Interviewer: The target is a Holliday junction resolvase RusA-like endonuclease from Alphaproteobacteria, possibly one domain of it: MTITLLGEPKSTSHIYHYHCKFGRPAGYMTAAGKALKEDYQWQARSQWSGPPLAGPLCVEVTLFFGTRRKADIDNFNKLWADALTGIAYEDDSQIERLTIVKGYDKARPRVEVALSPLVG

The starting nanobody, numbered sequentially rather than by an antibody scheme, is: EVQLVESGGGLVQPGGSLRLSCAASGSSVSSYPNAWYRQAPGKGRELVAGIFTDGGTKYADSVKGRFTISRDNAKNTLYLQMNSLRPEDTAVYYCAFYIYDTSLRLLLAYWGQGTLVTVSS

Computed backbone of the complex, before any changes:
Amino acid sequence: MTITLLGEPKSTSHIYHYHCKFGRPAGYMTAAGKALKEDYQWQARSQWSGPPLAGPLCVEVTLFFGTRRKADIDNFNKLWADALTGIAYEDDSQIERLTIVKGYDKARPRVEVALSPLVG
Amino acid sequence: EVQLVESGGGLVQPGGSLRLSCAASGSSVSSYPNAWYRQAPGKGRELVAGIFTDGGTKYADSVKGRFTISRDNAKNTLYLQMNSLRPEDTAVYYCAFYIYDTSLRLLLAYWGQGTLVTVSS
């Protein structure tokens, strides 16, 4: 099953502030990050029918950036994974295999998330 | 072809109200999820409110309790009632239809040209 999330992919550091590594928690989501998560949830719920998938999952995510730039693609996964919680799956800990692919699409920057059960 | 035309924007004082309309043609407002987005100068476009085909709604936290999304299927029109307006609500407001083409596995977004809302004393 595949979900498309339109919009420029944003890194975890753009979405969250992590303060006080000095024994005090915790990240909090920026206003821009919260707005983008709400947008992603709206888009995902518009595409997803039926209940969240149960059990362990394989996920392939393709990050389509709107510009050709250097990006640490492992830093762009927190937002889509959080946004799909409660929609495509109940908990992102169900993701036991994750493949991250970098792409480019100036006209339609987006995140494409392909989900399937992990069998065996 | 889907065409969306927004209207109802304008200049309003803080605390005031406006009602935005989005007249749709080429598709029914009841057939697909519909949404209002806004874009303030120098900022990205953000979701304001959405309405699902089953009538369920979602609001951005920044507008909850002040804005109401609705649609009139007979007039094929999407509405956004905006109350208790604040200067930070100043933006160009866009309506959007999201159409998922299952045969192409492709999400398509259709947008209007936008209507400007300015909240200023």

How does it sit?

Designer: Mainly against a target helix. Binder Pro33, Ala35, Leu47, Phe52 and Lys58 surround target Trp42. In the framework, Tyr37 hydrogen-bonds to target Asp39, and Asp61 forms a salt bridge with target Lys34. CDR3 reaches target Gln43 and the strand carrying Thr4 and Leu6. All structures and binding changes here are computed, not measured.

Interviewer: In CDR3, Leu107 touches target Thr4, Leu6 and Gln47, with a backbone hydrogen bond to Arg108. Does Leu107→Tyr hold the target more tightly?

Designer: Seemingly yes, by prediction, so this becomes the parent sequence. Tyrosine keeps only the Gln47 contact, while binder Phe52 gains target Ser46. The ring may seat better against the helix, though the contacts alone don't explain the gain.

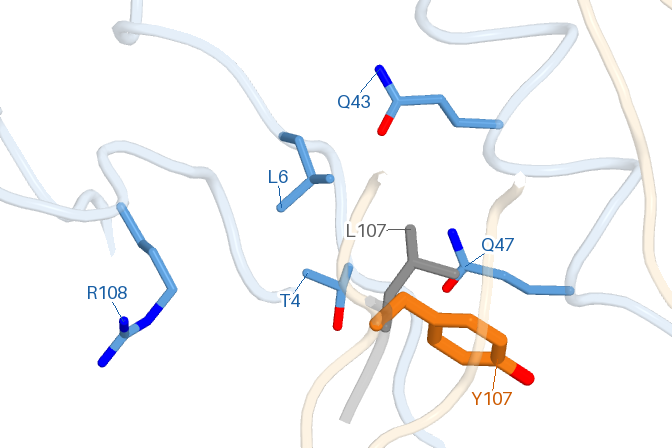
Leu107→Tyr near target Thr4, Leu6, Gln47 and Arg108, with the old side chain gray, the new orange and target residues blue. In every panel, a dashed line is a polar contact in that particular model; the text counts only contacts that most of the models share.

Interviewer: Ala35 in CDR1 rests against target Trp42. Up, down or flat after Ala35→Arg?

Designer: Predicted binding is sharply down, with no reliable pose. A long, charged side chain probably cannot fit beside the tryptophan.

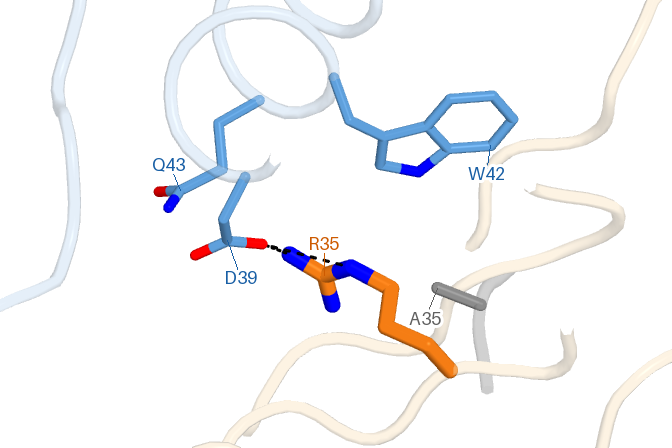
Ala35→Arg near target Asp39, Trp42 and Gln43.

Interviewer: Ala109 in CDR3 only grazes target Leu6. Is Ala109→Met expected to increase affinity?

Designer: Yes, an increase is expected, and it is carried forward. Methionine reaches target Leu6, Trp42 and Gln43, plausibly filling a hydrophobic gap between strand and helix.

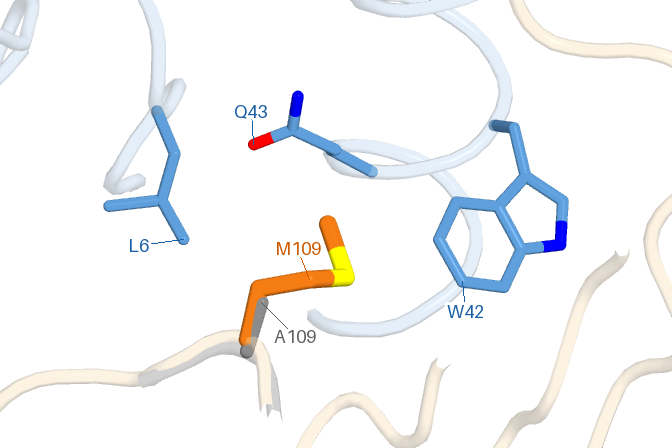
Ala109→Met beside target Leu6, Trp42 and Gln43.

Interviewer: Gain, loss or no change from Asn34→Phe + Ile51→Trp + Phe52→His + Tyr98→Ile? The first two sites skim target Trp42. Phe52 in CDR2 contacts target Trp42, Arg45 and Ser46; Tyr98 in CDR3 spans target Thr4, Leu6, Trp42, Gln43, Ser46 and Gln47.

Designer: A large predicted loss. Phe34 and Trp51 still hardly engage, His52 hydrogen-bonds to target Ser46, and Ile98 keeps only target Trp42 and Gln43. Binder Met109 loses Trp42. Packing there seems disturbed, but no single substitution can be blamed.

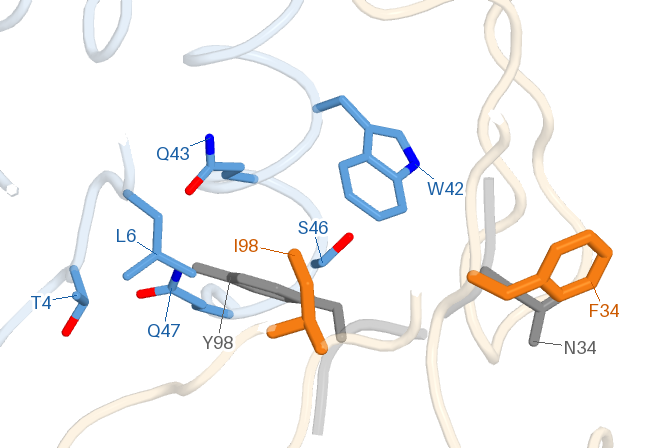
Tyr98→Ile and Asn34→Phe near target Trp42, Gln43 and Gln47.

Interviewer: Take Ser28→Thr + Tyr32→His + Lys58→Phe + Leu106→Asn. The CDR1 pair has no lasting contacts. Lys58 in CDR2 touches target Glu38 and Trp42 and hydrogen-bonds to Gln41; Leu106 in CDR3 brushes target Thr4, Arg108, Arg110 and Glu112. Is the grip tighter?

Designer: Seemingly yes, in the model, and all four join the parent sequence. Phe58 lies against target Glu38, Gln41 and Trp42, and Asn106 hydrogen-bonds to target Thr4 and Glu112. Binder Tyr107 and Leu108 engage target Arg108, while Thr28 and His32 stay unengaged. Aromatic packing and polar pairing may both help, but the credit is shared.

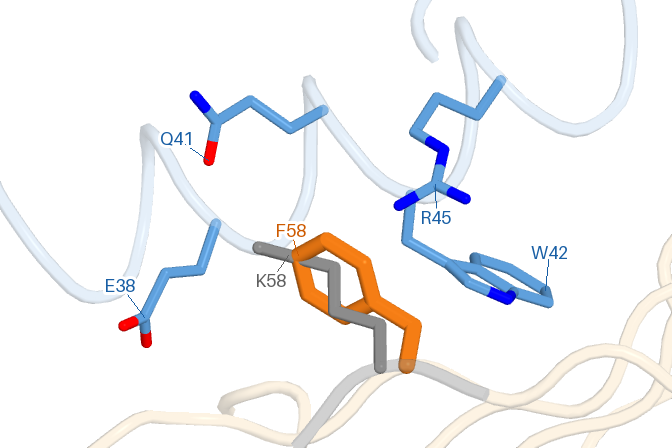
Lys58→Phe beside target Glu38, Gln41, Trp42 and Arg45.

Interviewer: With Phe58 covering target Glu38, Gln41 and Trp42, is binding up, down or flat after Phe58→Arg?

Designer: Far down, as modelled. Arginine hydrogen-bonds to target Gln41 but leaves Glu38 and brings positive charge near target Arg45. Repulsion and losing the ring probably outweigh the new bond.

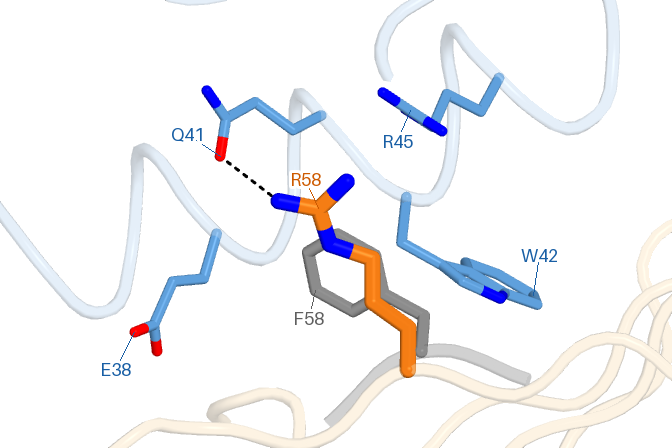
Phe58→Arg near target Glu38, Gln41, Trp42 and Arg45.

Interviewer: Met109 bridges target Leu6 and Trp42. Should Met109→Val increase affinity?

Designer: No; a large decrease is expected. Valine reaches only Leu6, and binder Tyr98 loses target Thr4 and Ser46. As with alanine, the side chain appears too short.

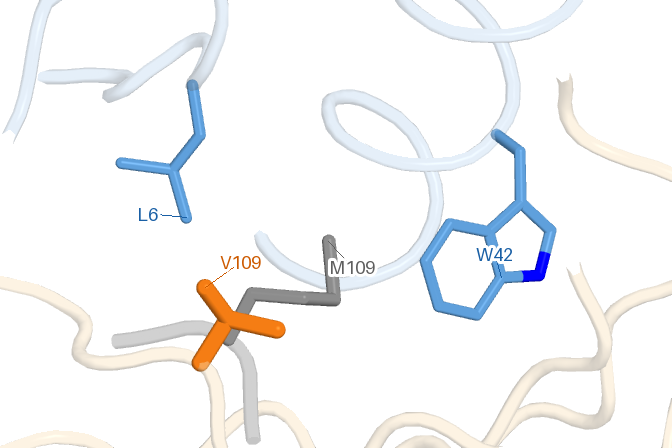
Met109→Val beside target Leu6 and Trp42.

Interviewer: Tyr98 contacts both strand and helix, hydrogen-bonding to target Gln47 and the Thr4 backbone. Gain, loss or no change from Tyr98→Ile alone?

Designer: Essentially no predicted change, so tyrosine stays. Isoleucine retains just target Trp42 and Gln43, suggesting that this packing matters more than the hydrogen bonds. The earlier combined loss therefore probably involves the other substitutions.

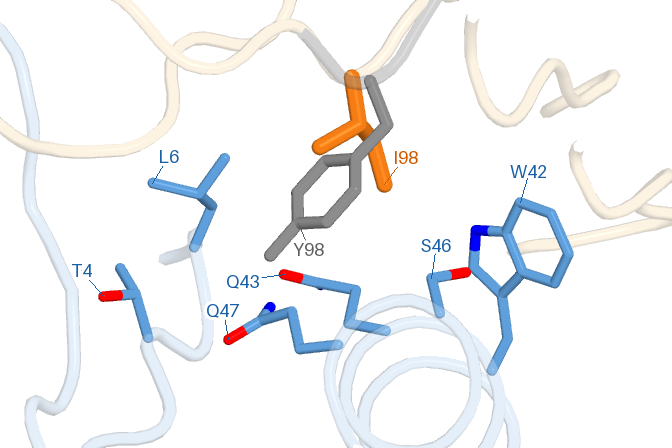
Tyr98→Ile near target Thr4, Trp42, Gln43 and Gln47.

Interviewer: Pro33 in CDR1 sits on target Trp42 and Ser46. Does Pro33→Glu hold on more tightly?

Designer: Seemingly not; the predicted grip loosens greatly, and no convincing pose emerges. Glutamate likely buries a charge and sacrifices proline's rigidity.

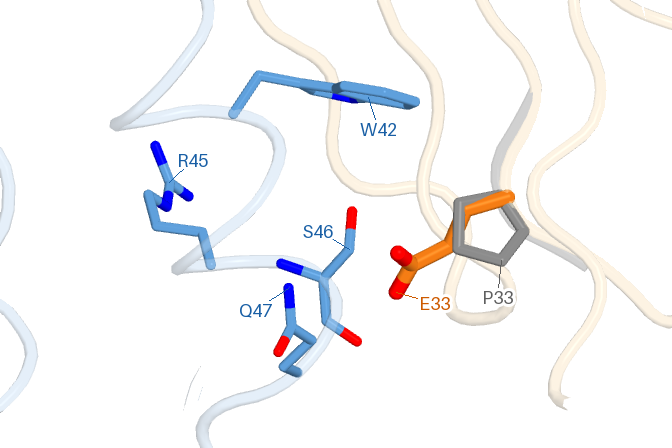
Pro33→Glu overlaid on the parent's pose, near target Trp42 and Ser46.

Interviewer: Tyr107 leans on target Gln47, its backbone bonded to target Arg108. Up, down or flat after Tyr107→Gln?

Designer: Steeply down in the prediction, with the placement uncertain. Flexible, polar glutamine presumably cannot replace the ring's broad surface.

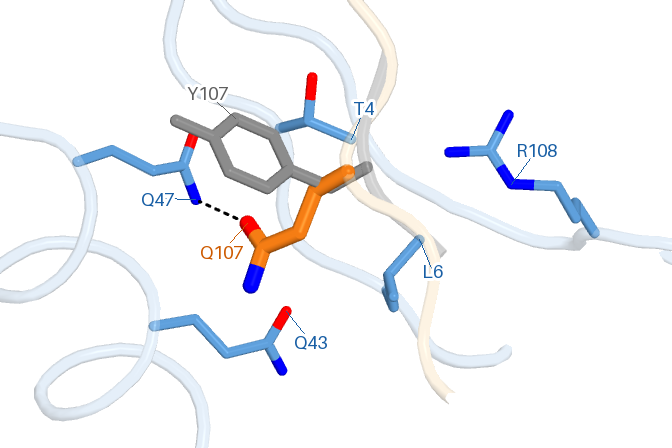
Tyr107→Gln near target Thr4, Gln47 and Arg108.

Interviewer: Is higher affinity expected from Tyr98→Arg, at the site spanning target Leu6, Trp42 and Gln43?

Designer: No; a large decrease is expected, without a dependable pose. Since isoleucine is tolerated, the likely problem is charge in a hydrophobic spot.

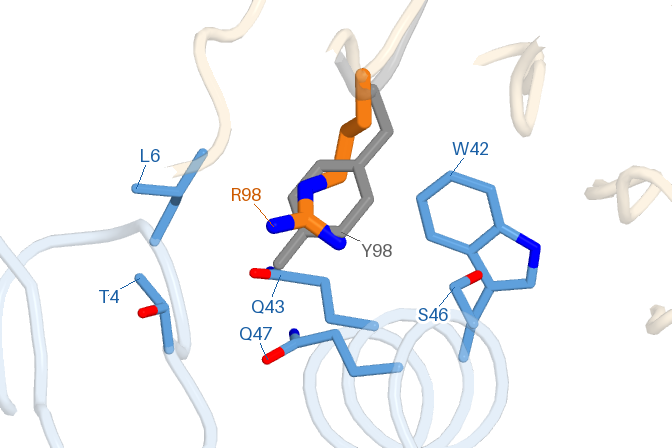
Tyr98→Arg overlaid on the parent's pose, near target Leu6, Trp42 and Gln43.

Interviewer: Binder Leu108 in CDR3 touches target Arg108. Gain, loss or no change from Leu108→Gln?

Designer: No real change is predicted, and leucine remains. Glutamine hydrogen-bonds to that arginine, and binder Leu104 now rests against it. This site apparently accepts either kind of contact.

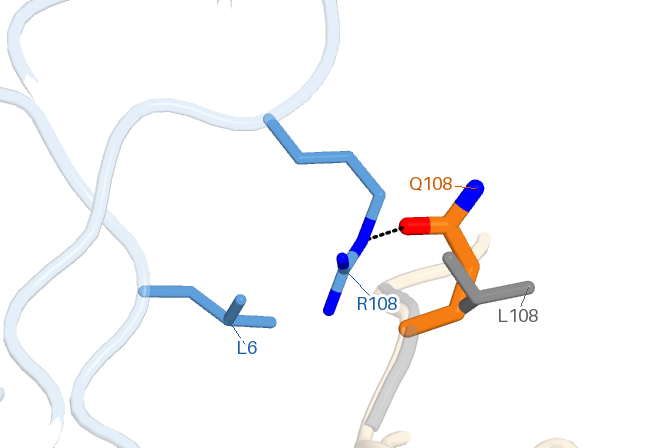
Leu108→Gln near target Leu6 and Arg108.

Interviewer: Asn106 hydrogen-bonds to target Thr4 and Glu112. Does Asn106→Ser tighten the hold?

Designer: Seemingly not; the modelled grip stays similar, so asparagine is kept. Serine bonds to target Arg108 instead. With several polar partners nearby, no particular bond seems essential.

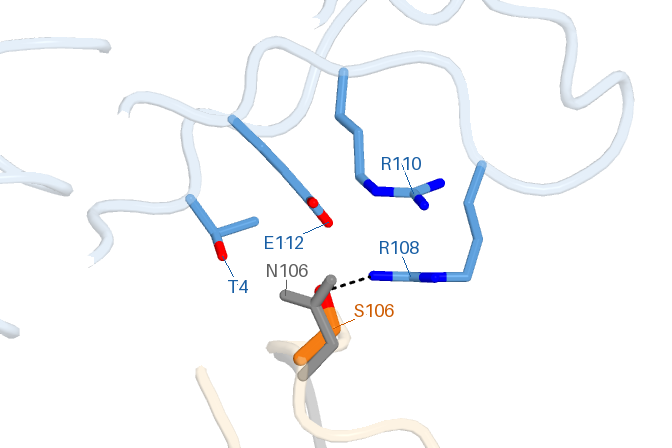
Asn106→Ser near target Thr4, Arg108 and Glu112.

Interviewer: Back to Tyr107, against target Gln47. Up, down or flat after Tyr107→Thr?

Designer: Predicted binding is far down, and the pose is unresolved. Taken with leucine and glutamine, this suggests the position needs a sizeable nonpolar surface; a hydroxyl is not enough.

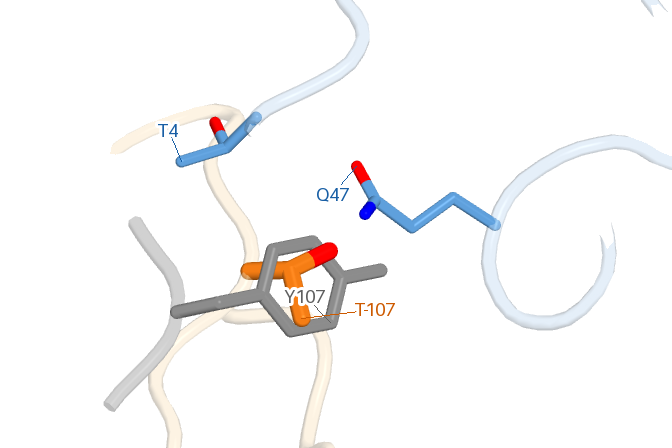
Tyr107→Thr near target Thr4 and Gln47.

Interviewer: Is Phe52→Thr + Tyr98→Leu + Asn106→Trp + Leu108→Ser expected to raise affinity? Phe52 and Tyr98 share target Trp42, Asn106 bonds to target Thr4 and Glu112, and Leu108 meets target Arg108.

Designer: No; a large decrease is expected, and the nanobody sits differently. Thr52 moves to target Ala35 and Glu38, Leu98 to target Gln41, Trp42 and Arg45, and Trp106 to target Pro51 and Pro52. Ser108 has no stable partner. Removing two rings may unseat the binder, though the causes cannot be separated.

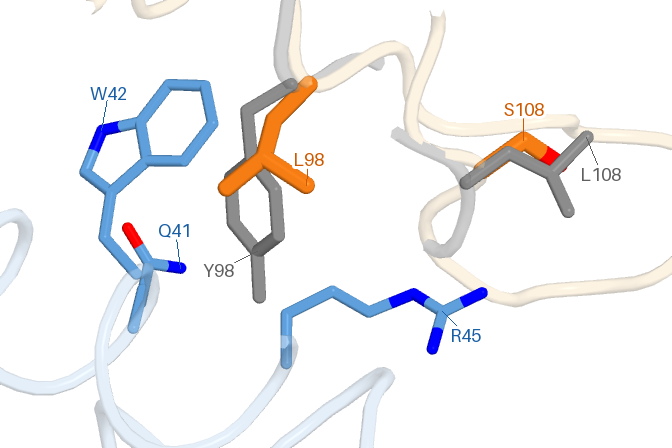
Tyr98→Leu and Leu108→Ser near target Gln41, Trp42 and Arg45, with the old binder overlaid on the new pose.

Interviewer: Gly50 in CDR2 skims target Trp42, while binder residues 106 to 108 meet target Thr4, Glu112, Gln47 and Arg108. Gain, loss or no change from Gly50→Glu + Asn106→Ser + Tyr107→Glu + Leu108→Tyr?

Designer: A heavy predicted loss, with no trustworthy pose. Ser106 is tolerated alone, so suspicion falls on the others, particularly a charge beside target Trp42 and another replacing the ring at 107.

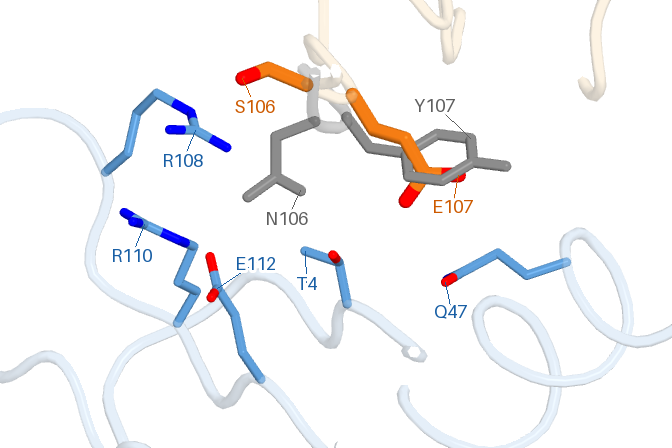
Tyr107→Glu and Asn106→Ser overlaid on the parent's pose, near target Thr4, Gln47 and Arg108.

Interviewer: Phe52 lies across target Trp42, Arg45 and Ser46. Does Phe52→Leu hold more tightly?

Designer: Seemingly not; the predicted grip loosens. Leucine keeps target Trp42 and Ser46 but misses Arg45, and binder Tyr98 loses Trp42. A flat ring probably suits the arginine better than a branched chain does.

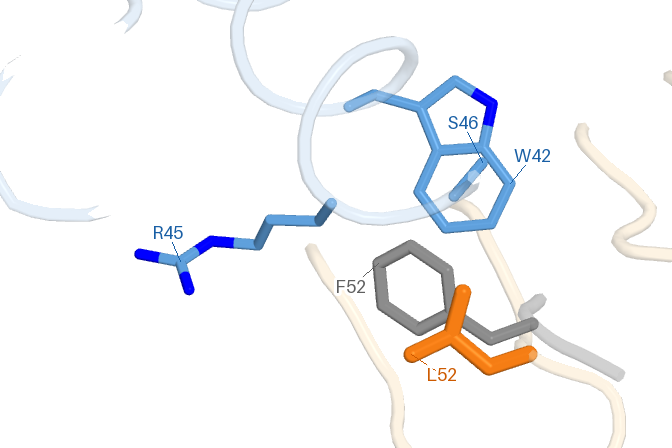
Phe52→Leu beside target Trp42, Arg45 and Ser46.

Interviewer: Ala35 tucks against target Trp42. Up, down or flat after Ala35→Trp?

Designer: Sharply down by prediction, with no credible pose. Arginine and tryptophan differ in chemistry but share bulk, so lack of room is the likely cause.

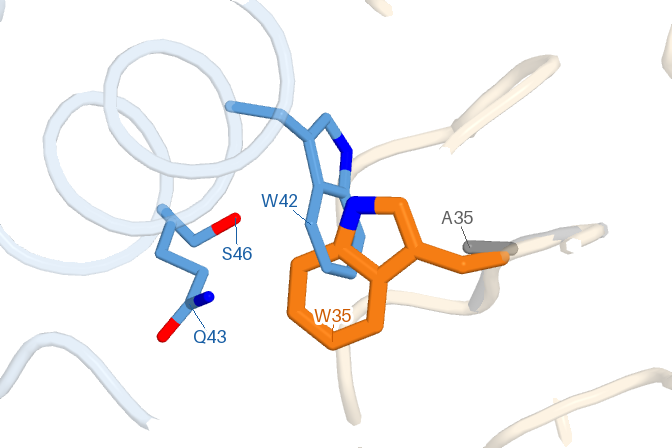
Ala35→Trp overlaid on the parent's pose, near target Trp42, Gln43 and Ser46.

Interviewer: Which design is best overall?

Designer: The one carrying Ser28→Thr + Tyr32→His + Lys58→Phe + Leu106→Asn + Leu107→Tyr + Ala109→Met. It is predicted to bind far better than the start, with a confidently modelled interface: EVQLVESGGGLVQPGGSLRLSCAASGSTVSSHPNAWYRQAPGKGRELVAGIFTDGGTFYADSVKGRFTISRDNAKNTLYLQMNSLRPEDTAVYYCAFYIYDTSLRNYLMYWGQGTLVTVSS

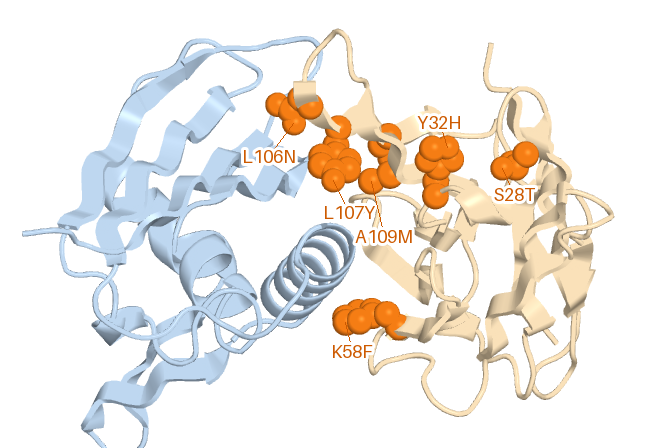
The final complex, with the target pale blue, the binder pale orange and side chains differing from the start as orange spheres.

Interviewer: What does this target want from a binder?

Designer: The predictions favor a snug, mostly nonpolar cradle for target Trp42: proline at binder position 33, small alanine at 35, phenylalanine at 52 and 58, and tyrosine or isoleucine at 98. They also favor methionine at 109, long enough to span target Leu6 and Trp42, and tyrosine at 107 against target Gln47. Binder positions 106 and 108 tolerate some polar alternatives. Framework Tyr37, Leu47 and Asp61 keep their contacts, but their importance is untested.

They disfavor bulk at 35, a short side chain at 109, glutamine or threonine at 107, and charge at 33, 58 or 98. Here, close packing seems to count for more than extra hydrogen bonds.